# Swapping side chains on a helicase-domain minibinder

The target is a UvrD-like helicase C-terminal domain-containing protein from Sphingomonadales.

Target sequence: MPEHLENEGVKPVFGADLASSAELIEWLGDRICEIEDFSGQLPSIAILVNESASMAPIAAGLSERLESRNIRAVACPDGQVMGQENDVRVFEVEHIKGLEFEAVFFVDVDKLEQREPDLFDKYIYVGATRAATYLGVTCSDPTVPASLSHVQHLFGERW

Starting binder: QSESEKEELQYLLSLFLQMQIRFQSQFRSAIRKSGSSKKELRKEFRKIFRESFSKIREEADEFMD

Here is the predicted structure of the unmutated complex.
Amino acid sequence: MPEHLENEGVKPVFGADLASSAELIEWLGDRICEIEDFSGQLPSIAILVNESASMAPIAAGLSERLESRNIRAVACPDGQVMGQENDVRVFEVEHIKGLEFEAVFFVDVDKLEQREPDLFDKYIYVGATRAATYLGVTCSDPTVPASLSHVQHLFGERW
Amino acid sequence: QSESEKEELQYLLSLFLQMQIRFQSQFRSAIRKSGSSKKELRKEFRKIFRESFSKIREEADEFMD
Repeated sequence: MPEHLENEGVKPVFGADLASSAELIEWLGDRICEIEDFSGQLPSIAILVNESASMAPIAAGLSERLESRNIRAVACPDGQVMGQENDVRVFEVEHIKGLEFEAVFFVDVDKLEQREPDLFDKYIYVGATRAATYLGVTCSDPTVPASLSHVQHLFGERW
Repeated sequence: QSESEKEELQYLLSLFLQMQIRFQSQFRSAIRKSGSSKKELRKEFRKIFRESFSKIREEADEFMD
């Protein structure tokens, strides 16, 4: 890529208006493929969810979406690291303490704000700090949660 | 732990994201220039992240109890 991009920095990415499971899975798959293409191999990746019930559907959908790249996603309930070394891992955010990953995708954070308004800022900060290189955040709504308006300018749409 | 804690966490998030933007920019620039040593560069940048931001992650963990 051209050197002119070096002066702008590389922002974390924000996916808005991902109202359906299919839209979320497609967005996640696209971003993961971009990381693999750029890095030349798949780095460690975590998907953080705010509801345990979301883990299995996301892992299954993402595994189907990424099958052509031989990439599997697995649910890691209760913070238990499951799967093989190169698997994309899905965790509940409340159990991410002590872990870190090269890439982190924190999904449906608008639903987290609605469900846990008193803990939202804590969870988002803990989740974001797990990311070494790549951070992605998604919302089901078209607009960013009010609690993230102060950092909205630090996000881009793509890496 | 109330409104004061929320304001602190929001400020800390802003600081962390600004630091991560620089870190990611440096990583991507190094990868672009390296060509073939991507595995060694990823290892080096994970070490830098682990060492440079370890206190931040430890303090973030303390919010989780």

All structures and outcomes here are predictions from a model, and real binding may differ.

## Trial 1

What happens with L12K in the binder's first helix and F49A in its second?

Result: Predicted affinity is about unchanged, so the starting design stays. Lysine lies against target Y125 as leucine did, plausibly using its hydrocarbon stem. Alanine keeps F49's contact with target A132 but no longer reaches A131.

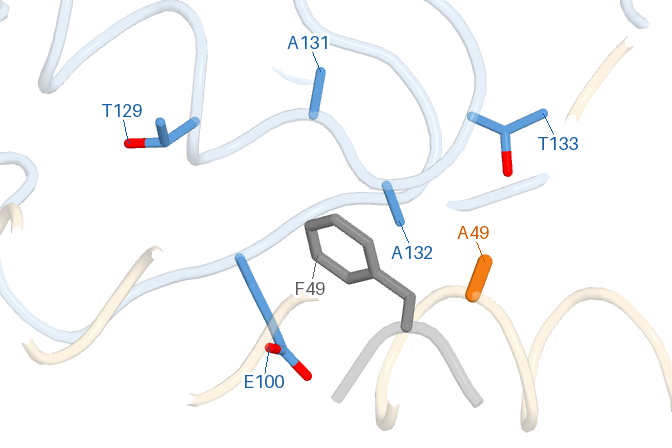
F49A near target A131 and A132, with the old side chain gray, the new one orange and target residues blue. Throughout, dashed lines are the polar contacts of just the one model drawn; some don't hold up in repeat predictions, and the text doesn't count them.

## Trial 2

How does the binder fare with L17A, F27Y and M64E?

Result: It is expected to be a weaker binder, and the swaps are dropped. Alanine keeps target L154 but loses V151 and F155, while tyrosine loses F27's contact with target T133. Glutamate trades methionine's packing against target E94, Y123 and V126 for a backbone hydrogen bond to K122. Lost hydrophobic contact is a plausible cause.

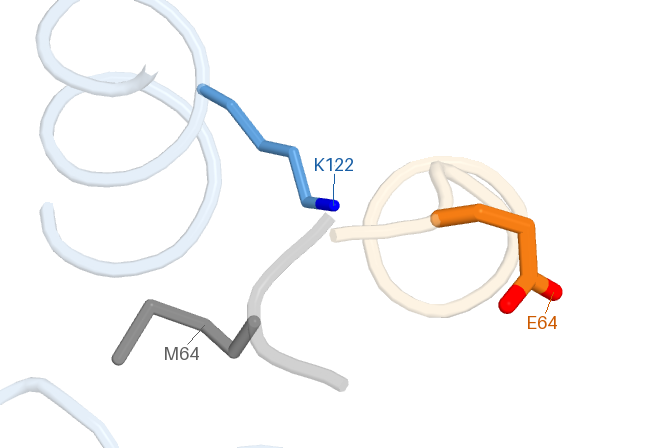
M64E beside target K122, with the old binder laid onto the new pose.

## Trial 3

What do F49L, R57Q and M64I do in the second helix?

Result: Predicted affinity falls, so none is kept. Neutral glutamine still touches target E100, T129 and R130 but cannot form arginine's salt bridge with E100. Leucine only grazes target A132 and T133, and isoleucine retains Y123 and V126 without reaching E94.

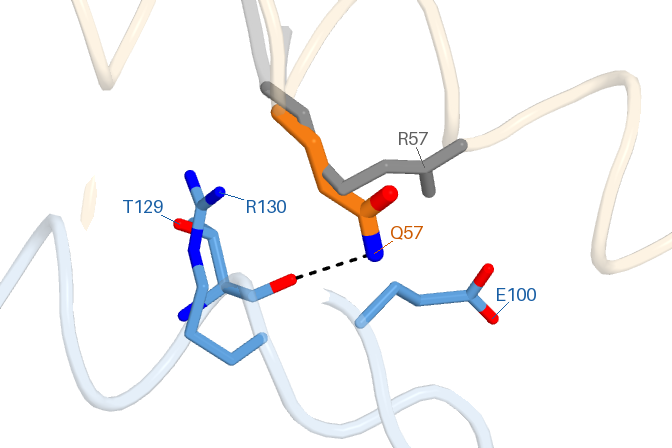
R57Q with target E100, T129 and R130.

## Trial 4

What follows from L12P and F16M in the first helix?

Result: The variant is far less likely to bind, by the model, and is discarded. L12 and F16 had covered target Y125, A128 and T129; now the binder cannot be placed reliably. Proline lacks the backbone NH that a helix needs, making it the likelier culprit.

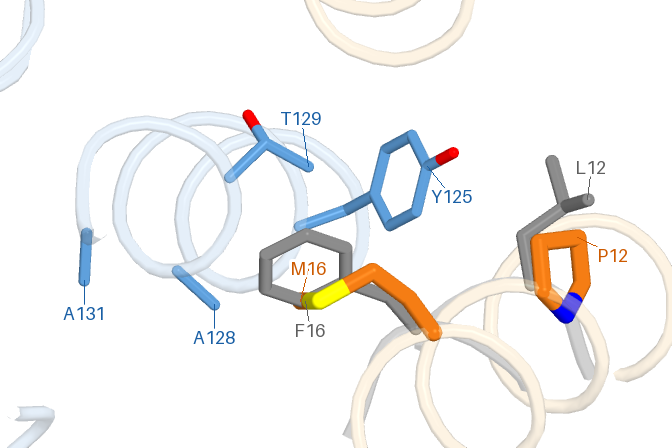
L12P and F16M near target Y125, A128 and T129.

## Trial 5

What is the effect of Q10L and F63K, near opposite ends of the binder?

Result: Predicted affinity drops, and the starting design remains the best design so far. Leucine sits against target S147 and H150 but cannot supply glutamine's hydrogen bond to D121. Lysine keeps a backbone bond to target K122 but loses the ring's packing there and brings like charges together.

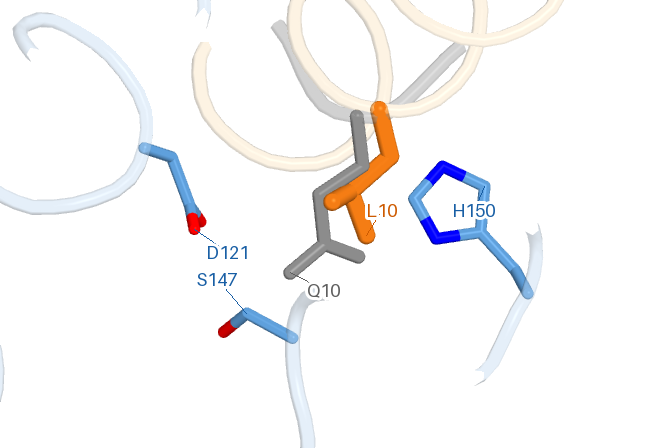
Q10L among target D121, S147 and H150.

## Trial 6

How do L9Q, Q10K and Q20Y change things along the first helix?

Result: This is expected to be a stronger binder, and it becomes the best design so far, with all three swaps carried forward. Q9 gives up target Y125 but hydrogen-bonds to the backbone of K122. K10 turns the hydrogen bond with target D121 into a salt bridge.

Where Q20 bonded to the backbone of target A131, tyrosine rests against P12 and T133 and bonds to the backbone of T133, Y134 and L135. A ring with a polar tip seems to suit this site, though the swaps share the credit.

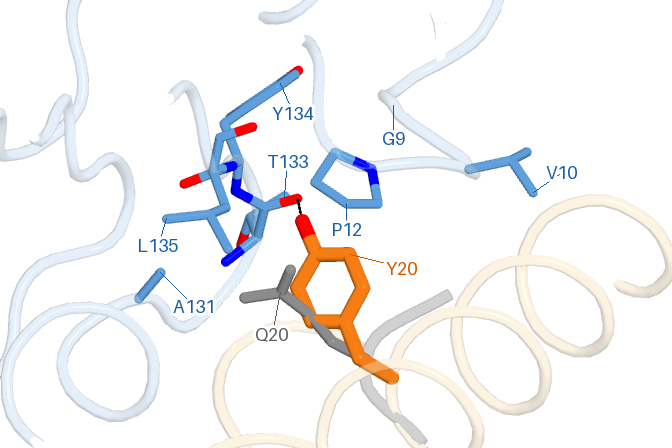
Q20Y near target P12, A131, T133, Y134 and L135.

## Trial 7

What comes of F27I, R28K and F63R?

Result: Predicted affinity falls sharply, and all are set aside. Position 27 makes no lasting contact before or after. Lysine loses R28's hydrogen bond to target N7, bonding to the backbone of E8 instead. R63 still touches target K122 and Y125, but puts a positive charge beside that lysine. These modest shifts do not fully explain the drop.

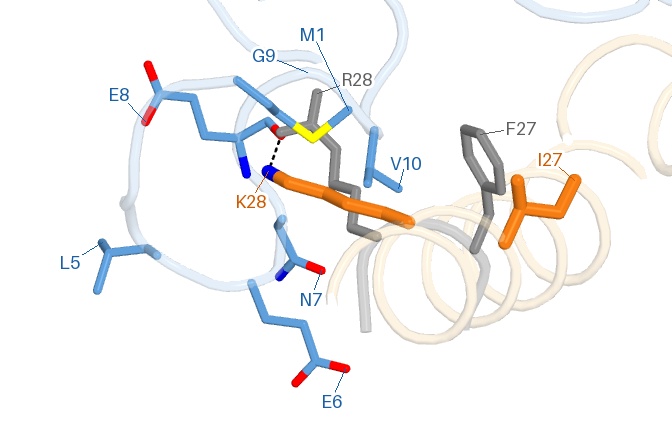
R28K and F27I near target N7, E8 and V10.

## Trial 8

How does the first helix respond to S14E and Q24G?

Result: The model makes binding less likely, so neither stays. Serine only skimmed the target, whereas glutamate puts an acidic side chain against its hydrophobic V151. Glycine loses Q24's contact with target V10 and its bond to the T133 backbone, and may loosen the helix.

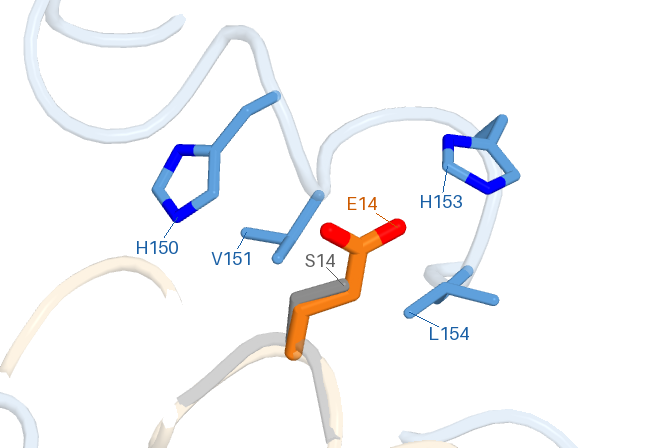
S14E near target H150, V151 and L154.

## Trial 9

What happens when F16Y is paired with R57F?

Result: A much weaker binder is expected, and the pair is rejected. Tyrosine covers target A128 and T129 as phenylalanine did. F57 retains only target T129, losing the E100 salt bridge and the backbone bond to R130. Binder R46 picks up E100, yet the losses at 57 look the likelier cause.

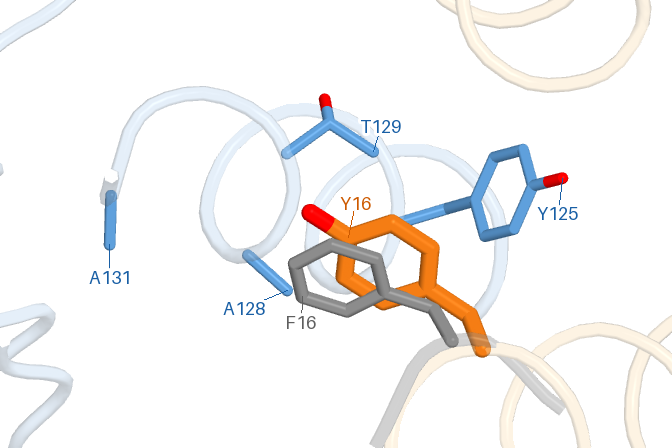
F16Y near target Y125, A128 and T129.

## Trial 10

What do Y20V, R42V and D61H do together?

Result: Predicted affinity falls steeply, and the swaps are abandoned. The model finds no dependable arrangement for the complex. Valine cannot reproduce Y20's side-chain bonding to the target backbone or R42's salt bridge with target E8. Histidine removes the charge that paired D61 with target R130. Any of these could matter.

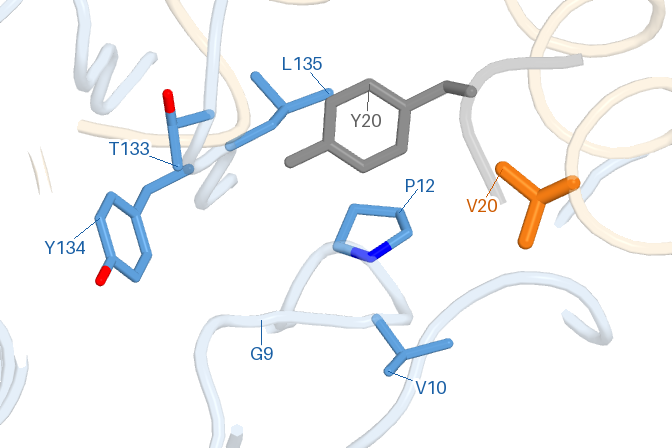
Y20V near target P12, T133, Y134 and L135, with the variant laid onto the earlier design's pose.

## Trial 11

What is the outcome of L13A with Y20R?

Result: By the model, binding becomes far less likely, so L13 and Y20 stay. Alanine keeps target Y125 but loses I124 and V151, probably leaving a hydrophobic gap. Arginine still bonds to the backbone of target T133, but lacks tyrosine's packing and its bonds to Y134 and L135.

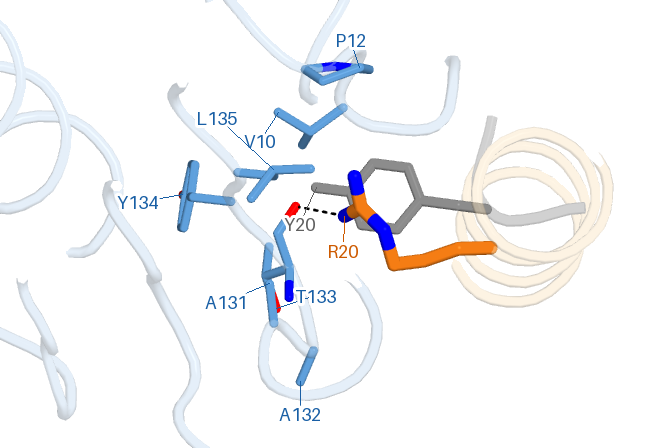
Y20R near target P12, T133, Y134 and L135.

## Trial 12

How does the design fare with Q9E and Y20F?

Result: Predicted affinity declines, and neither is adopted. Glutamate preserves Q9's contacts, though it places a negative charge beside target D121. Without the hydroxyl, the ring at 20 lies along target A131 to Y134, leaving P12 and losing its hydrogen bonds. This suggests the hydroxyl matters, but Q9E may contribute.

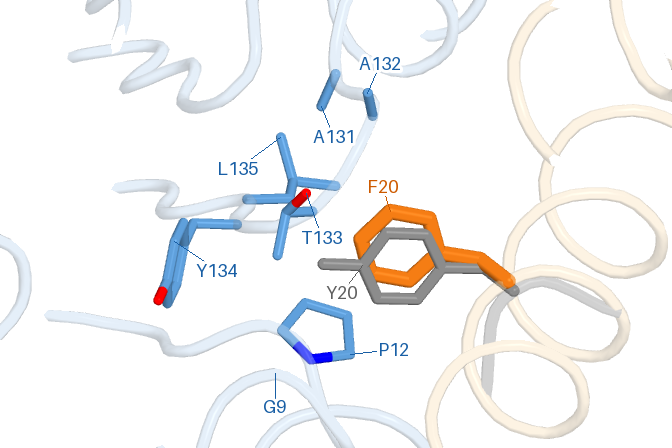
Y20F near target P12 and A131 through L135.

## Trial 13

What follows from replacing three binder arginines through R28K, R46M and R57D?

Result: The variant is expected to be a far weaker binder and is dropped. Its position on the target is uncertain. R28 had bonded to target N7, while R46 and R57 formed salt bridges with E102 and E100. Methionine removes a charge and aspartate reverses one, so repulsion from this acidic patch is plausible.

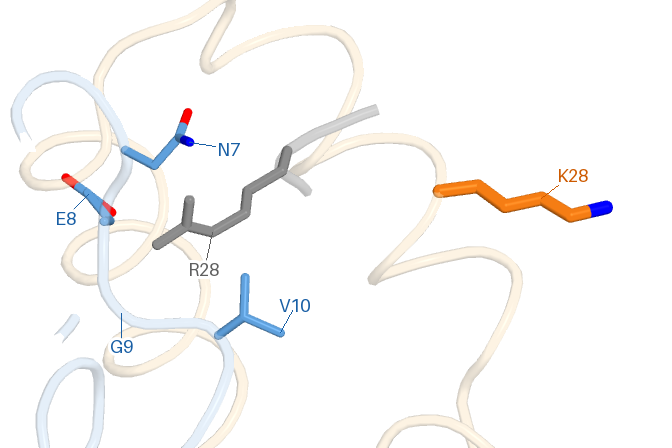
R28K near target N7, E8 and V10, with the variant laid onto the earlier design's pose.

## Trial 14

What do F27R in the first helix and I48K in the second bring?

Result: Predicted affinity rises, and both swaps join the best design so far. F27 had no persistent partner, whereas arginine reaches the backbone of target E8 with a hydrogen bond. Position 48 stays off the interface. Both swaps replace hydrophobic side chains with charged ones better suited to water, but their effects cannot be separated.

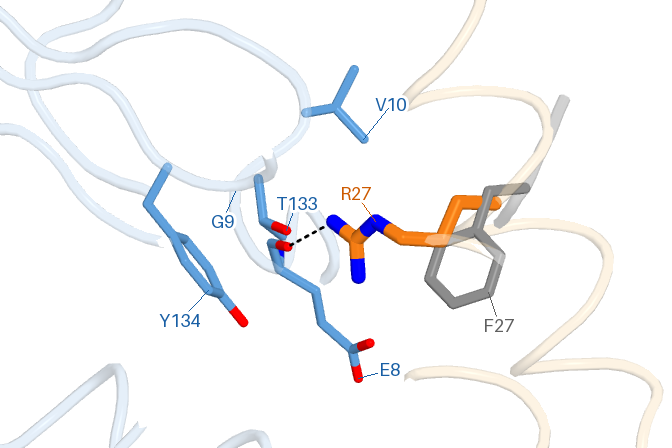
F27R near target E8, G9 and V10.

## Trial 15

What happens with I21Y, S25F and R27H on successive turns of the first helix?

Result: Binding is much less likely, by the model, and none is retained. Tyrosine leaves I21's partners, target P12 and L154, for K11 and the E8 backbone. F25 merely brushes the target, as serine did, and histidine loses R27's bond. Binder Y20 also loses target P12 and L135, suggesting that the added bulk disturbs its fit.

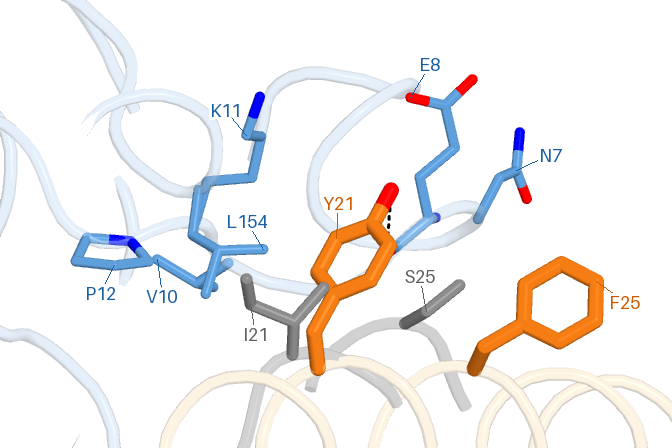
I21Y and S25F near target N7, E8, K11, P12 and L154.

## Trial 16

How do F16Y, Q24G and R46L work in combination?

Result: Predicted affinity holds about level, leaving the best design so far in place. Y16 keeps target A128 and T129, adding Y125 and a bond to the A131 backbone. Glycine gives up most of Q24's contact. Leucine touches target E102 without a salt bridge, and binder R57 loses its bridge to E100.

Gains may offset losses. The result also points toward R57F in trial 9, and suggests Q24G is not always costly.

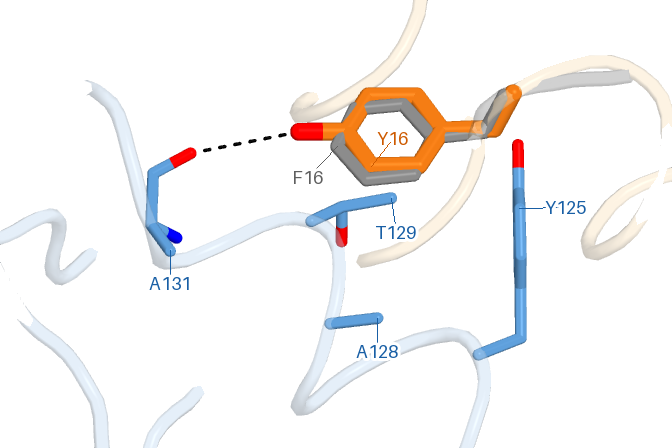
F16Y with target Y125, A128, T129 and A131.

## Trial 17

What is the effect of I31S and D61E?

Result: A weaker binder is expected, so neither is carried forward. Serine loses isoleucine's faint contact with target E8. Glutamate preserves D61's links to target K97, G98 and R130, and lies more closely against R130. These contacts do not readily explain the decline.

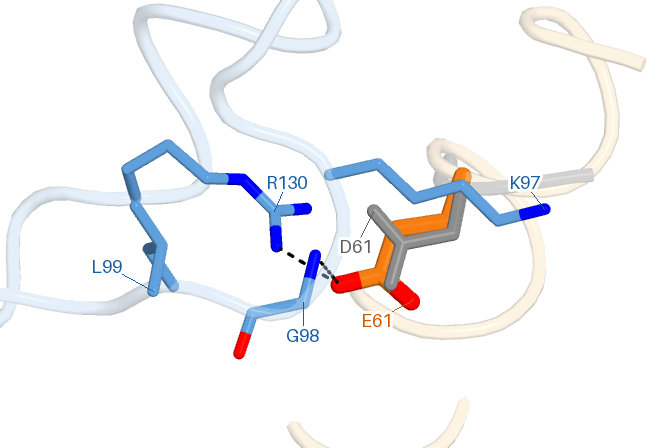
D61E with target K97, G98 and R130.

## Trial 18

What comes of K10R, R27A and D61E?

Result: Predicted affinity is essentially the same, and the best design so far stands. R10 keeps the salt bridge with target D121 while losing S147, and E61 keeps the bridge with R130. Alanine loses the bond to target E8, so that bond appears dispensable here. D61E seems tolerable too, pointing tentatively to I31S in trial 17.

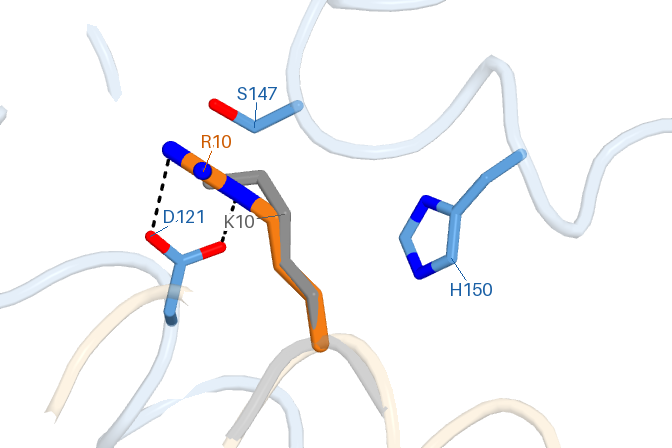
K10R with target D121, S147 and H150.

## What this target wants from a binder

The best design overall comes from trial 14. It carries L9Q, Q10K, Q20Y, F27R and I48K, and is expected to be a much stronger binder than the start.

Final binder: QSESEKEEQKYLLSLFLQMYIRFQSQRRSAIRKSGSSKKELRKEFRKKFRESFSKIREEADEFMD

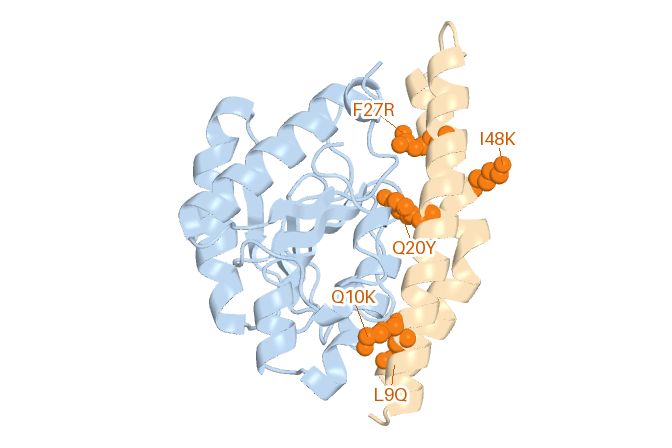
The final complex, with the target pale blue, the binder pale orange and side chains that differ from the start as orange spheres.

Because every trial combines swaps, preferences at single positions are inferences. The predictions favor a hydrophobic core: binder L13 and L17 against target I124, Y125, V151, L154 and F155, an aromatic ring at 16 over A128 and T129, I21 against P12, and M64 against Y123 and V126. At binder position 20 they favor tyrosine, which both packs and bonds to the target backbone from T133 to L135.

Around that core they favor complementary charges: lysine or arginine at binder position 10 for target D121, arginine at 57 near E100, and an acid at 61 for R130. Binder R28 and F63 are worth keeping, while 12 and 49 appear more forgiving, and 27 and 48 need not be hydrophobic.

The predictions argue against proline within the first helix, trimming the core leucines, crowding positions 21 and 25 with rings, and facing the target's acidic residues with more negative charge.